A leucine on a helix of ester cyclase, from a Solirubrobacterales bacterium, offers a nanobody a hydrophobic foothold. Charged residues line the same helix, and a neighbouring strand presents backbone groups for hydrogen bonding. Nothing here is measured: structures and outcomes alike are predictions.

Target sequence: MSSTINSSIDVALRTQLDYYGEGRYDLAEEVVTADYVDHEAPPGTPAGPEGANAVLRWLRGAFNDLSYQVKDAFGDGDRVAIRLITRGTHTGEFMGKPATGRSFEMEAIHLYRIENGRVAEHWAKRDDLALAHQIGLFE

Starting nanobody: DVQLQESGGGLVQAGGSLRLSCAASGSITGFNLAGWWRQAPGKEREFVARIVLGRYIYLADSVKGRFTISIDSAENTLALQMNRLKPEDTAVYYCFAQERKKYWGQGTQVTVSS

In silico complex, binder last:
Amino acid sequence: MSSTINSSIDVALRTQLDYYGEGRYDLAEEVVTADYVDHEAPPGTPAGPEGANAVLRWLRGAFNDLSYQVKDAFGDGDRVAIRLITRGTHTGEFMGKPATGRSFEMEAIHLYRIENGRVAEHWAKRDDLALAHQIGLFE
Amino acid sequence: DVQLQESGGGLVQAGGSLRLSCAASGSITGFNLAGWWRQAPGKEREFVARIVLGRYIYLADSVKGRFTISIDSAENTLALQMNRLKPEDTAVYYCFAQERKKYWGQGTQVTVSS
């Protein structure tokens, strides 16, 4: 018996791997809803695809080689959790600190709510202290 | 580093079938993403199919219903079954895998004649 892929998991994995993972700004309207809310975004970030692209630009401005290694994915209804390792090199300004050239890897769990085949909301819990220590943010 | 090697390409008439295989020097089930991309002459490389965590399958719209992607863990290969082939499917097909880094095979030519 072939298993049916959970469509919400497929949407979240596409968003994580193609949109964020490949820096595909052109996919924003395809992967997020018009009223998309990123609960992890800096204050003042617009809703929807414009806000998604602002966050992506900010991330890649700081870490131009940002990449994700998916470790686990599961969903229930319209909610999806993805556990992954985030990797990057500190190649641009981040949190007031100029580029250090140091690399990091950081475990994170990303949570998505899916609506009509697109991401409507995003949360994340990240090991930010691991990131900060690895790039020398407090030095 | 991981080495990927495709096989199974060739010439086939429209409506026919081919099965591509990709052998990996490491365990294929150890990749969090494995799949197939293709490149036609004069065009950019385009996505065909992938498997995430060995279970979550995504196929490009242009090949849904005609292509099937699978992992054979006993043979340690990634396969692409291509049915009802069209001339538009003519391309070099590349195996792709990712753990920390992204790895590409050398490619195998698929030519679909009318």

Numbering is sequential along each chain and follows no antibody scheme. The leucine is target Leu13, covered by Val52 and Tyr56 of the binder's CDR2. In that loop, Arg50 pairs with target Asp18, Tyr58 rests on target Arg14, and Leu53 lies against the strand. In CDR3, Gln98 bonds to the backbone of target Tyr68, while Arg100 and Lys102 pair with target Glu105 and Glu22. Each design is compared with the best so far, called the reference, which is initially this nanobody.

The design p.Tyr56His + p.Arg100Leu is predicted to weaken binding. In the reference, binder Tyr56 covers target Ile9 and Leu13 and bonds to the backbone of Ala73. Histidine offers less hydrophobic surface, and leucine cannot keep the salt bridge to target Glu105. Either loss could matter, but the variant has no reliable pose to inspect.

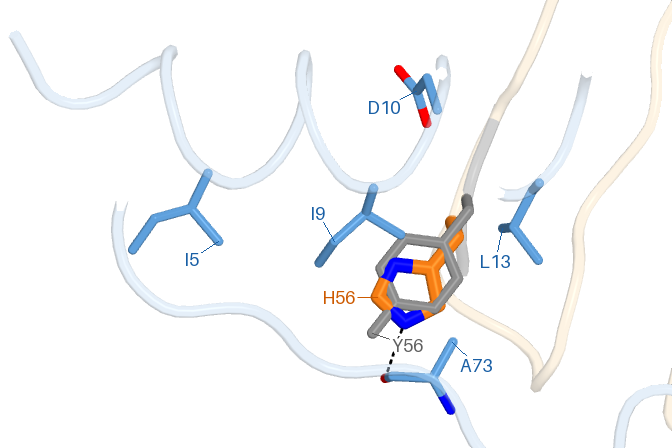
Binder edit p.Tyr56His near target Ile9, Leu13 and Ala73, with the old side chain gray, the new one orange and target residues blue. Here and below, any dashes link polar atoms that lie close in one sampled model; some don't hold up in repeat predictions, and the text doesn't count them.

The pair p.Asn32Thr + p.Gln98Trp is predicted to be strongly deleterious. Binder Asn32, in CDR1, only grazes target Gln69 and Val70, whereas binder Gln98 has its hydrogen bond to target Tyr68. No convincing complex emerges. A bulky indole may fit poorly against that backbone, although the threonine could share the blame.

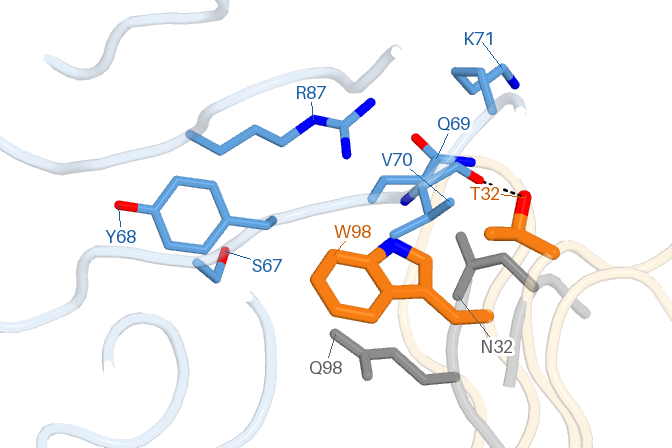
Binder edits p.Asn32Thr + p.Gln98Trp beside target Tyr68, Gln69 and Val70.

With p.Glu99Gly + p.Lys101Arg, binding is predicted to strengthen, and this design becomes the reference. Binder Glu99 hardly reaches target Gln69, but Gly99 bonds to it through the backbone. Binder Asn32 also gains hydrogen bonds to target Gln69 and the Val70 backbone, while binder Val52 loses its packing against target Leu17. Neither residue at binder position 101 makes a lasting contact. Glycine may let CDR3 settle against the strand, though its effect is not isolated.

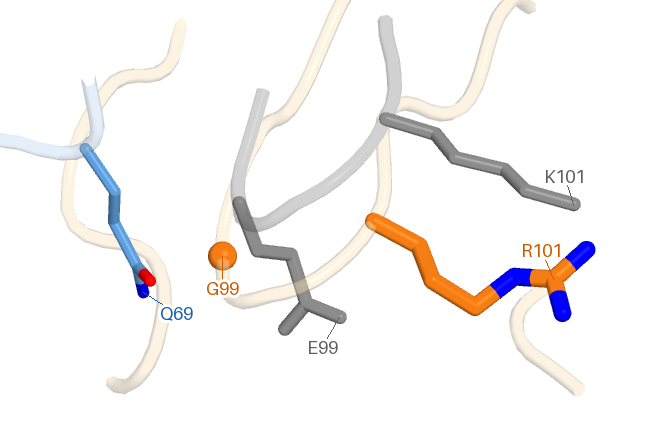
Binder edits p.Glu99Gly + p.Lys101Arg with target Gln69.

The combination p.Arg50Ser + p.Arg55Ser + p.Tyr56Phe + p.Arg100Lys is predicted to weaken binding greatly. Serine cannot reproduce the salt bridge from binder Arg50 to target Asp18, or its packing against Leu17. Binder Arg55 merely brushes target Ser3, and the other edits preserve a ring and a positive charge. The lost bridge is thus a plausible cause, with no dependable pose to confirm it.

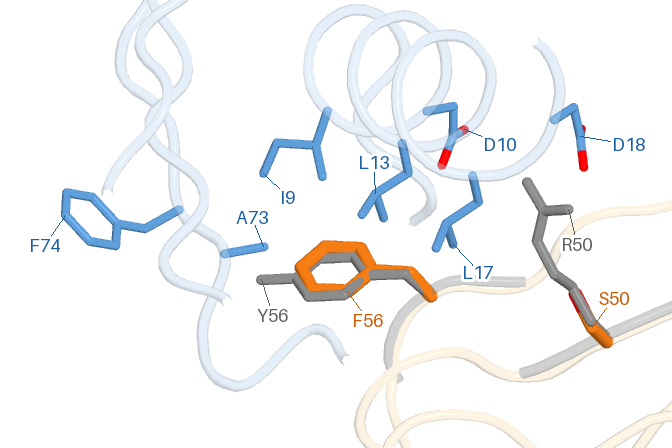
Binder edits p.Arg50Ser + p.Tyr56Phe, laid onto the reference pose, near target Ile9, Leu13, Leu17 and Asp18.

On its own, p.Tyr58Arg is predicted to be beneficial, and it is carried forward. Binder Tyr58 lies against target Arg14 and hydrogen bonds to it. Arginine keeps the packing and adds a salt bridge to target Asp10, one helical turn away, which apparently outweighs having two positive charges close together. Elsewhere, binder Lys102 regains its pairing with target Glu22.

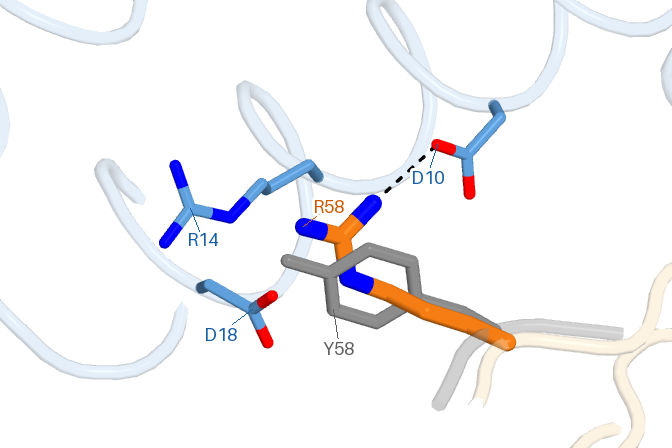
Binder edit p.Tyr58Arg facing target Asp10, Arg14 and Asp18.

For p.Arg50Leu + p.Leu53Phe + p.Arg58Glu + p.Gly99Ser, the predicted effect is strongly deleterious. The binder gives up the arginines that pair with target Asp18 and Asp10, and brings a negative charge toward the latter. It also enlarges Leu53 and Gly99, both against the target strand. The variant cannot be placed with confidence, so charge mismatch and crowding both remain possible.

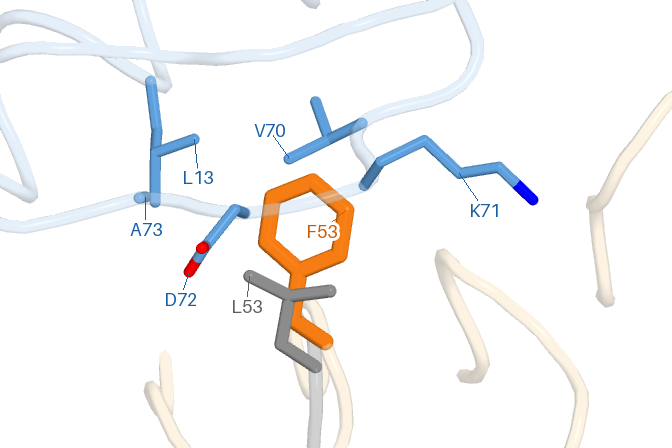
Binder edit p.Leu53Phe, laid onto the reference pose, beside target Val70, Lys71, Asp72 and Ala73.

The design p.Asn32Ser + p.Tyr56Phe is predicted to strengthen binding and takes over as the reference. Binder Phe56 still covers target Ile9 and Leu13, and now packs against Ala73 where the tyrosine made a hydrogen bond. Binder Ser32 keeps contact with target Val70 but loses the asparagine's hydrogen bonds, and the bond from binder Gly99 to target Gln69 goes too. These losses do not explain a gain; perhaps the hydrophobic patch prefers a ring without a hydroxyl.

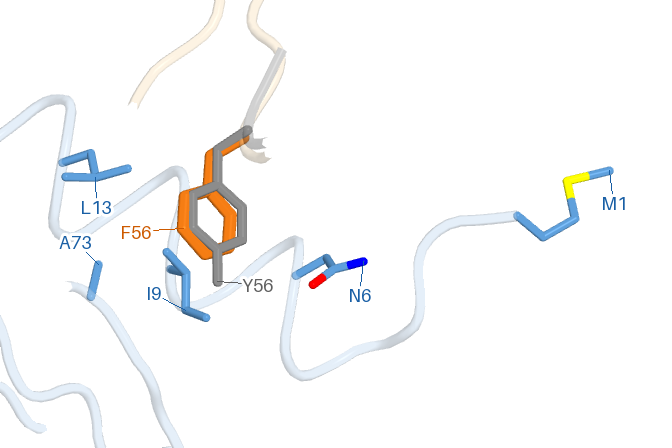
Binder edit p.Tyr56Phe among target Ile9, Leu13 and Ala73.

Next, p.Ser32Asn + p.Ala34Val + p.Arg55Lys + p.Arg100Asp is predicted to be beneficial, and all four edits are kept. Restored binder Asn32 again bonds to target Gln69 and the Val70 backbone. Binder Arg100 pairs with target Glu105 but sits close to the like-charged Arg87; its replacement, Asp100, bonds to target Gln69 instead. Binder Gly99 recovers its backbone bond, Lys102 loses its salt bridge, and Val34 and Lys55 make no stable contact. Less repulsion and a fuller network around target Gln69 could both contribute.

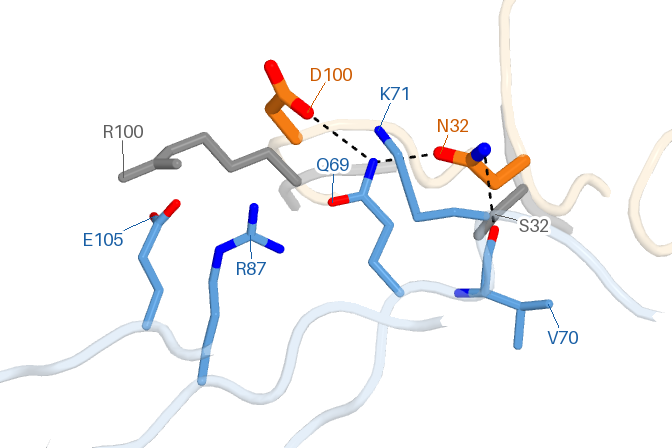
Binder edits p.Ser32Asn + p.Arg100Asp near target Gln69, Val70, Arg87 and Glu105.

The edits p.Arg50His + p.Phe56Val + p.Asp100Ser + p.Lys102Gln are predicted to weaken binding sharply. No trustworthy pose results, so only the old contacts offer clues. Histidine, shorter than arginine and mostly uncharged, is a poor partner for target Asp18, and valine would cover less of target Ile9 and Leu13. The bond from binder Asp100 to target Gln69 is also at risk.

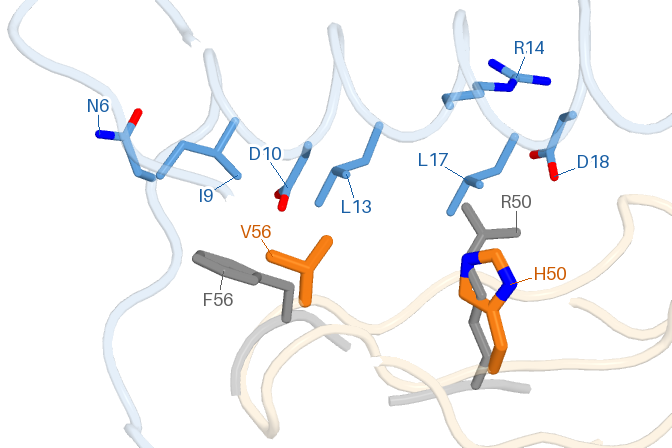
Binder edits p.Arg50His + p.Phe56Val along target Ile9, Leu13 and Asp18.

The set p.Leu33Ile + p.Val52Ile + p.Leu53His + p.Arg58His is predicted to be highly deleterious. Binder His53 bonds to the backbone of target Val70 and Lys71 but lacks the leucine's packing against Asp72 and Ala73. Binder His58 makes a hydrogen bond to target Asp10 in place of the salt bridge. Binder Ile52 reaches target Leu17, which position 33 still only skims. The pose shifts, and although new salt bridges form, binder Asn32 and Gln98 lose their bonds to target Gln69 and Tyr68. The new contacts seem not to repay those displaced.

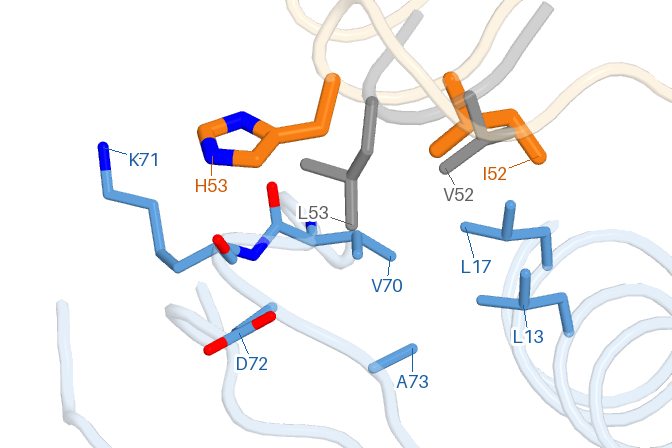
Binder edits p.Val52Ile + p.Leu53His with target Leu13, Leu17, Val70 and Lys71.

With p.Arg50Lys + p.Asp100Lys, binding is predicted to weaken greatly. Binder Lys50 still pairs with target Asp18, but binder Arg58 loses its bridge to target Asp10. Binder Lys100 gives up the bond to target Gln69 and lies against target Arg87, returning positive charge to a positive neighbourhood. Preserving one salt bridge is apparently not enough when the surrounding polar contacts suffer.

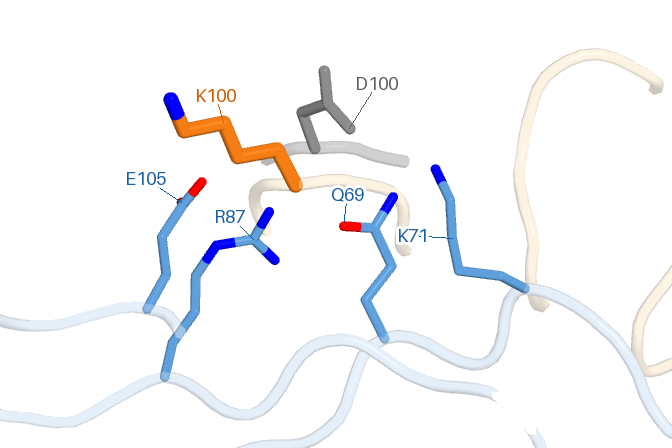
Binder edit p.Asp100Lys near target Gln69, Lys71, Arg87 and Glu105.

The design p.Leu33Trp + p.Arg58His is predicted to be strongly deleterious. Binder Trp33 packs against target Leu17, which the leucine scarcely reaches, while binder His58 again trades the salt bridge to target Asp10 for a hydrogen bond. Binder Gln98 and Asp100 lose their bonds to target Tyr68 and Gln69. Both designs containing His58 fare badly, suggesting that charge matters there, though neither isolates it.

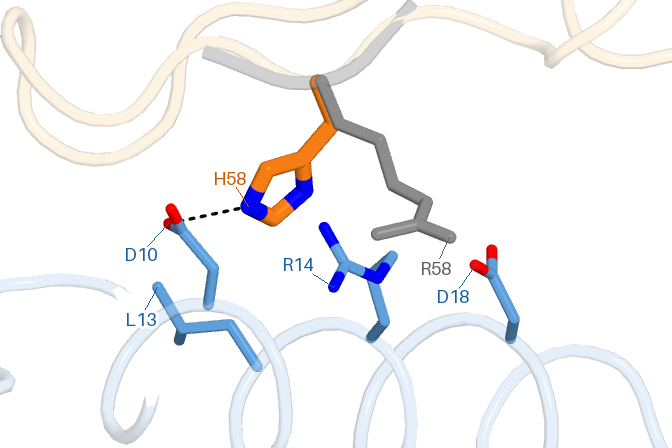
Binder edit p.Arg58His facing target Asp10, Leu13 and Arg14.

The pair p.Ile57Met + p.Gly99Pro is predicted to weaken binding. Binder position 57 stays at the fringe of target Asp10, and binder Pro99 keeps the backbone bond to target Gln69. However, binder Asp100 switches from target Gln69 to Arg87, and binder Leu53 leaves target Ala73. Proline's rigidity may reshape the loop at a cost that a regained salt bridge to target Glu22 does not cover.

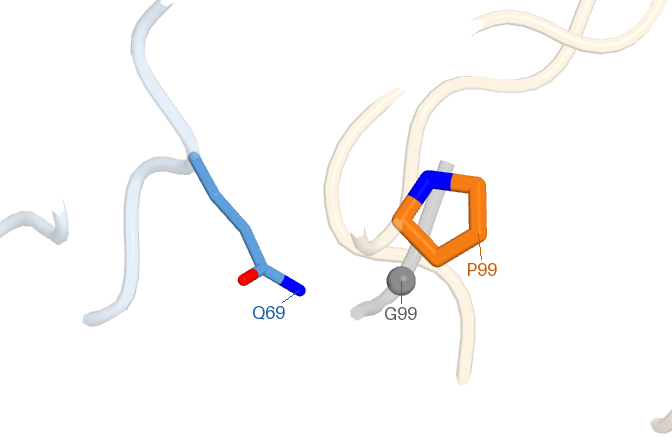
Binder edit p.Gly99Pro beside target Gln69.

For p.Phe56Trp + p.Gly99Arg, the predicted effect is deleterious. Binder Trp56 covers target Ile9 and Leu13 as phenylalanine does, while binder Arg99 loses the backbone bond and only brushes target Gln69 and Arg87. Binder Asp100 and Leu53 change contacts as they do with proline, which hints that the loop fits best with glycine.

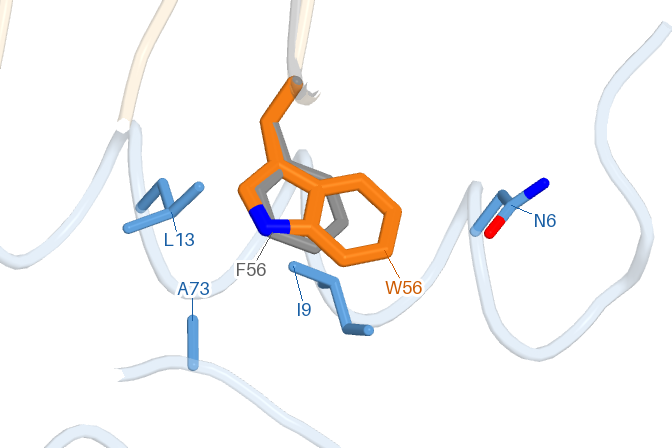
Binder edit p.Phe56Trp among target Asn6, Ile9, Leu13 and Ala73.

Alone, p.Leu33Tyr is predicted to be neutral, so the reference stands. The larger CDR1 side chain turns a glancing contact with target Leu17 into real packing, yet brings no evident benefit. An added contact need not make a better design.

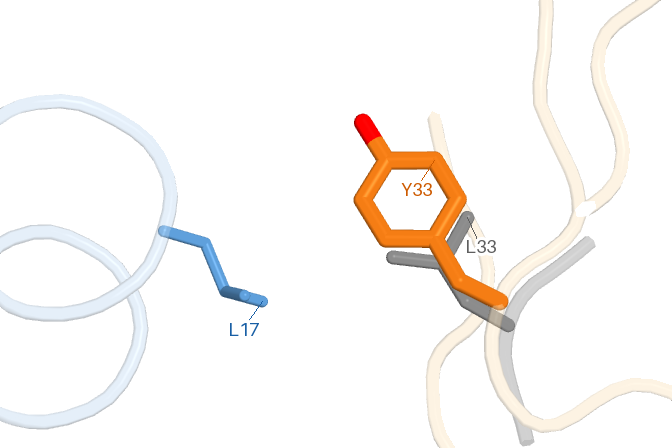
Binder edit p.Leu33Tyr next to target Leu17.

The single edit p.Leu53Tyr is predicted to weaken binding severely. Binder Leu53 fits against target Val70, Lys71, Asp72 and Ala73, and with tyrosine no credible pose is found. The ring is probably too large or the wrong shape, consistent with the poor results of designs carrying phenylalanine or histidine here.

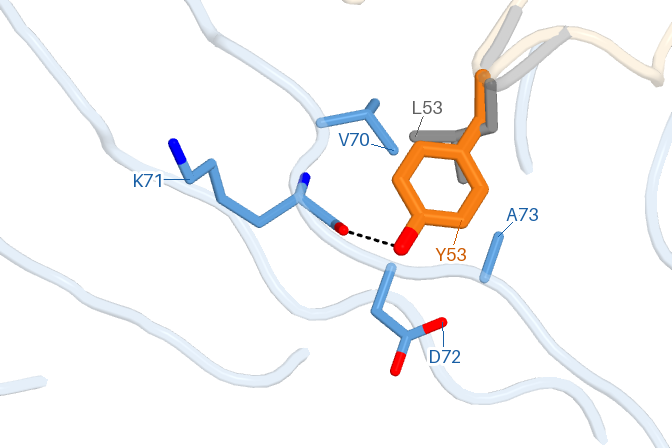
Binder edit p.Leu53Tyr against target Val70, Lys71, Asp72 and Ala73.

The combination p.Asn32Thr + p.Leu33Asn + p.Arg50Lys + p.Phe56Trp is predicted to be strongly deleterious. It alters the binder's partners for target Gln69, Val70, Asp18, Ile9 and Leu13 all at once. Binder Thr32, Lys50 and Trp56 each appear in other unfavourable designs, but without a reliable pose the contacts cannot say which matters most.

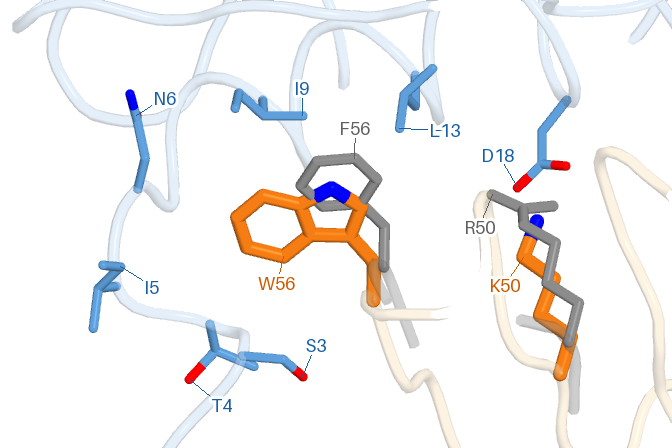
Binder edits p.Arg50Lys + p.Phe56Trp near target Ile9, Leu13 and Asp18.

The best design overall is p.Ala34Val + p.Arg55Lys + p.Tyr56Phe + p.Tyr58Arg + p.Glu99Gly + p.Arg100Asp + p.Lys101Arg. It is predicted to bind far better than the starting nanobody, and its interface is modelled with confidence.

Final sequence: DVQLQESGGGLVQAGGSLRLSCAASGSITGFNLVGWWRQAPGKEREFVARIVLGKFIRLADSVKGRFTISIDSAENTLALQMNRLKPEDTAVYYCFAQGDRKYWGQGTQVTVSS

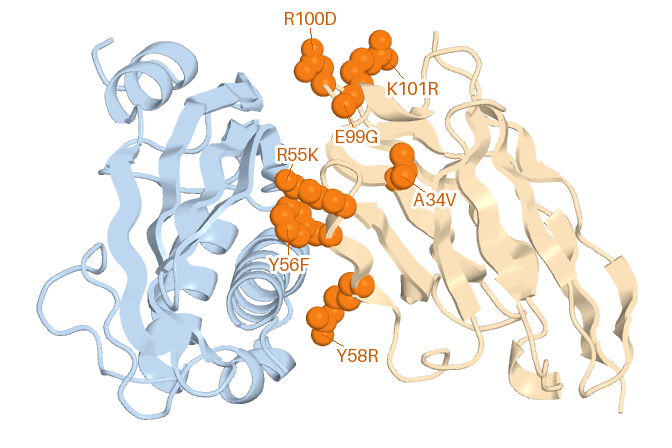
The whole final complex, with the target pale blue, the binder pale orange and side chains that differ from the start as orange spheres.

Along the target helix, the predictions favor arginines at binder positions 50 and 58, paired with target Asp18 and Asp10; the case for Arg58 is the cleanest because a single edit supports it. The hydrophobic centre suits binder Val52 and Phe56 over target Leu13, with binder Leu53 against the strand. Around target Gln69, the predictions favor a polar network of binder Asn32, Gly99 and Asp100, with Gln98 holding the nearby target backbone.

They argue against tyrosine at binder position 53, and probably other rings there, and show no reward for extra bulk at position 33. With less certainty, since the edits come in groups, they also disfavor replacing either helix-facing arginine, shrinking the side chain at position 56, giving up Gly99, or placing a positive charge at position 100 beside target Arg87.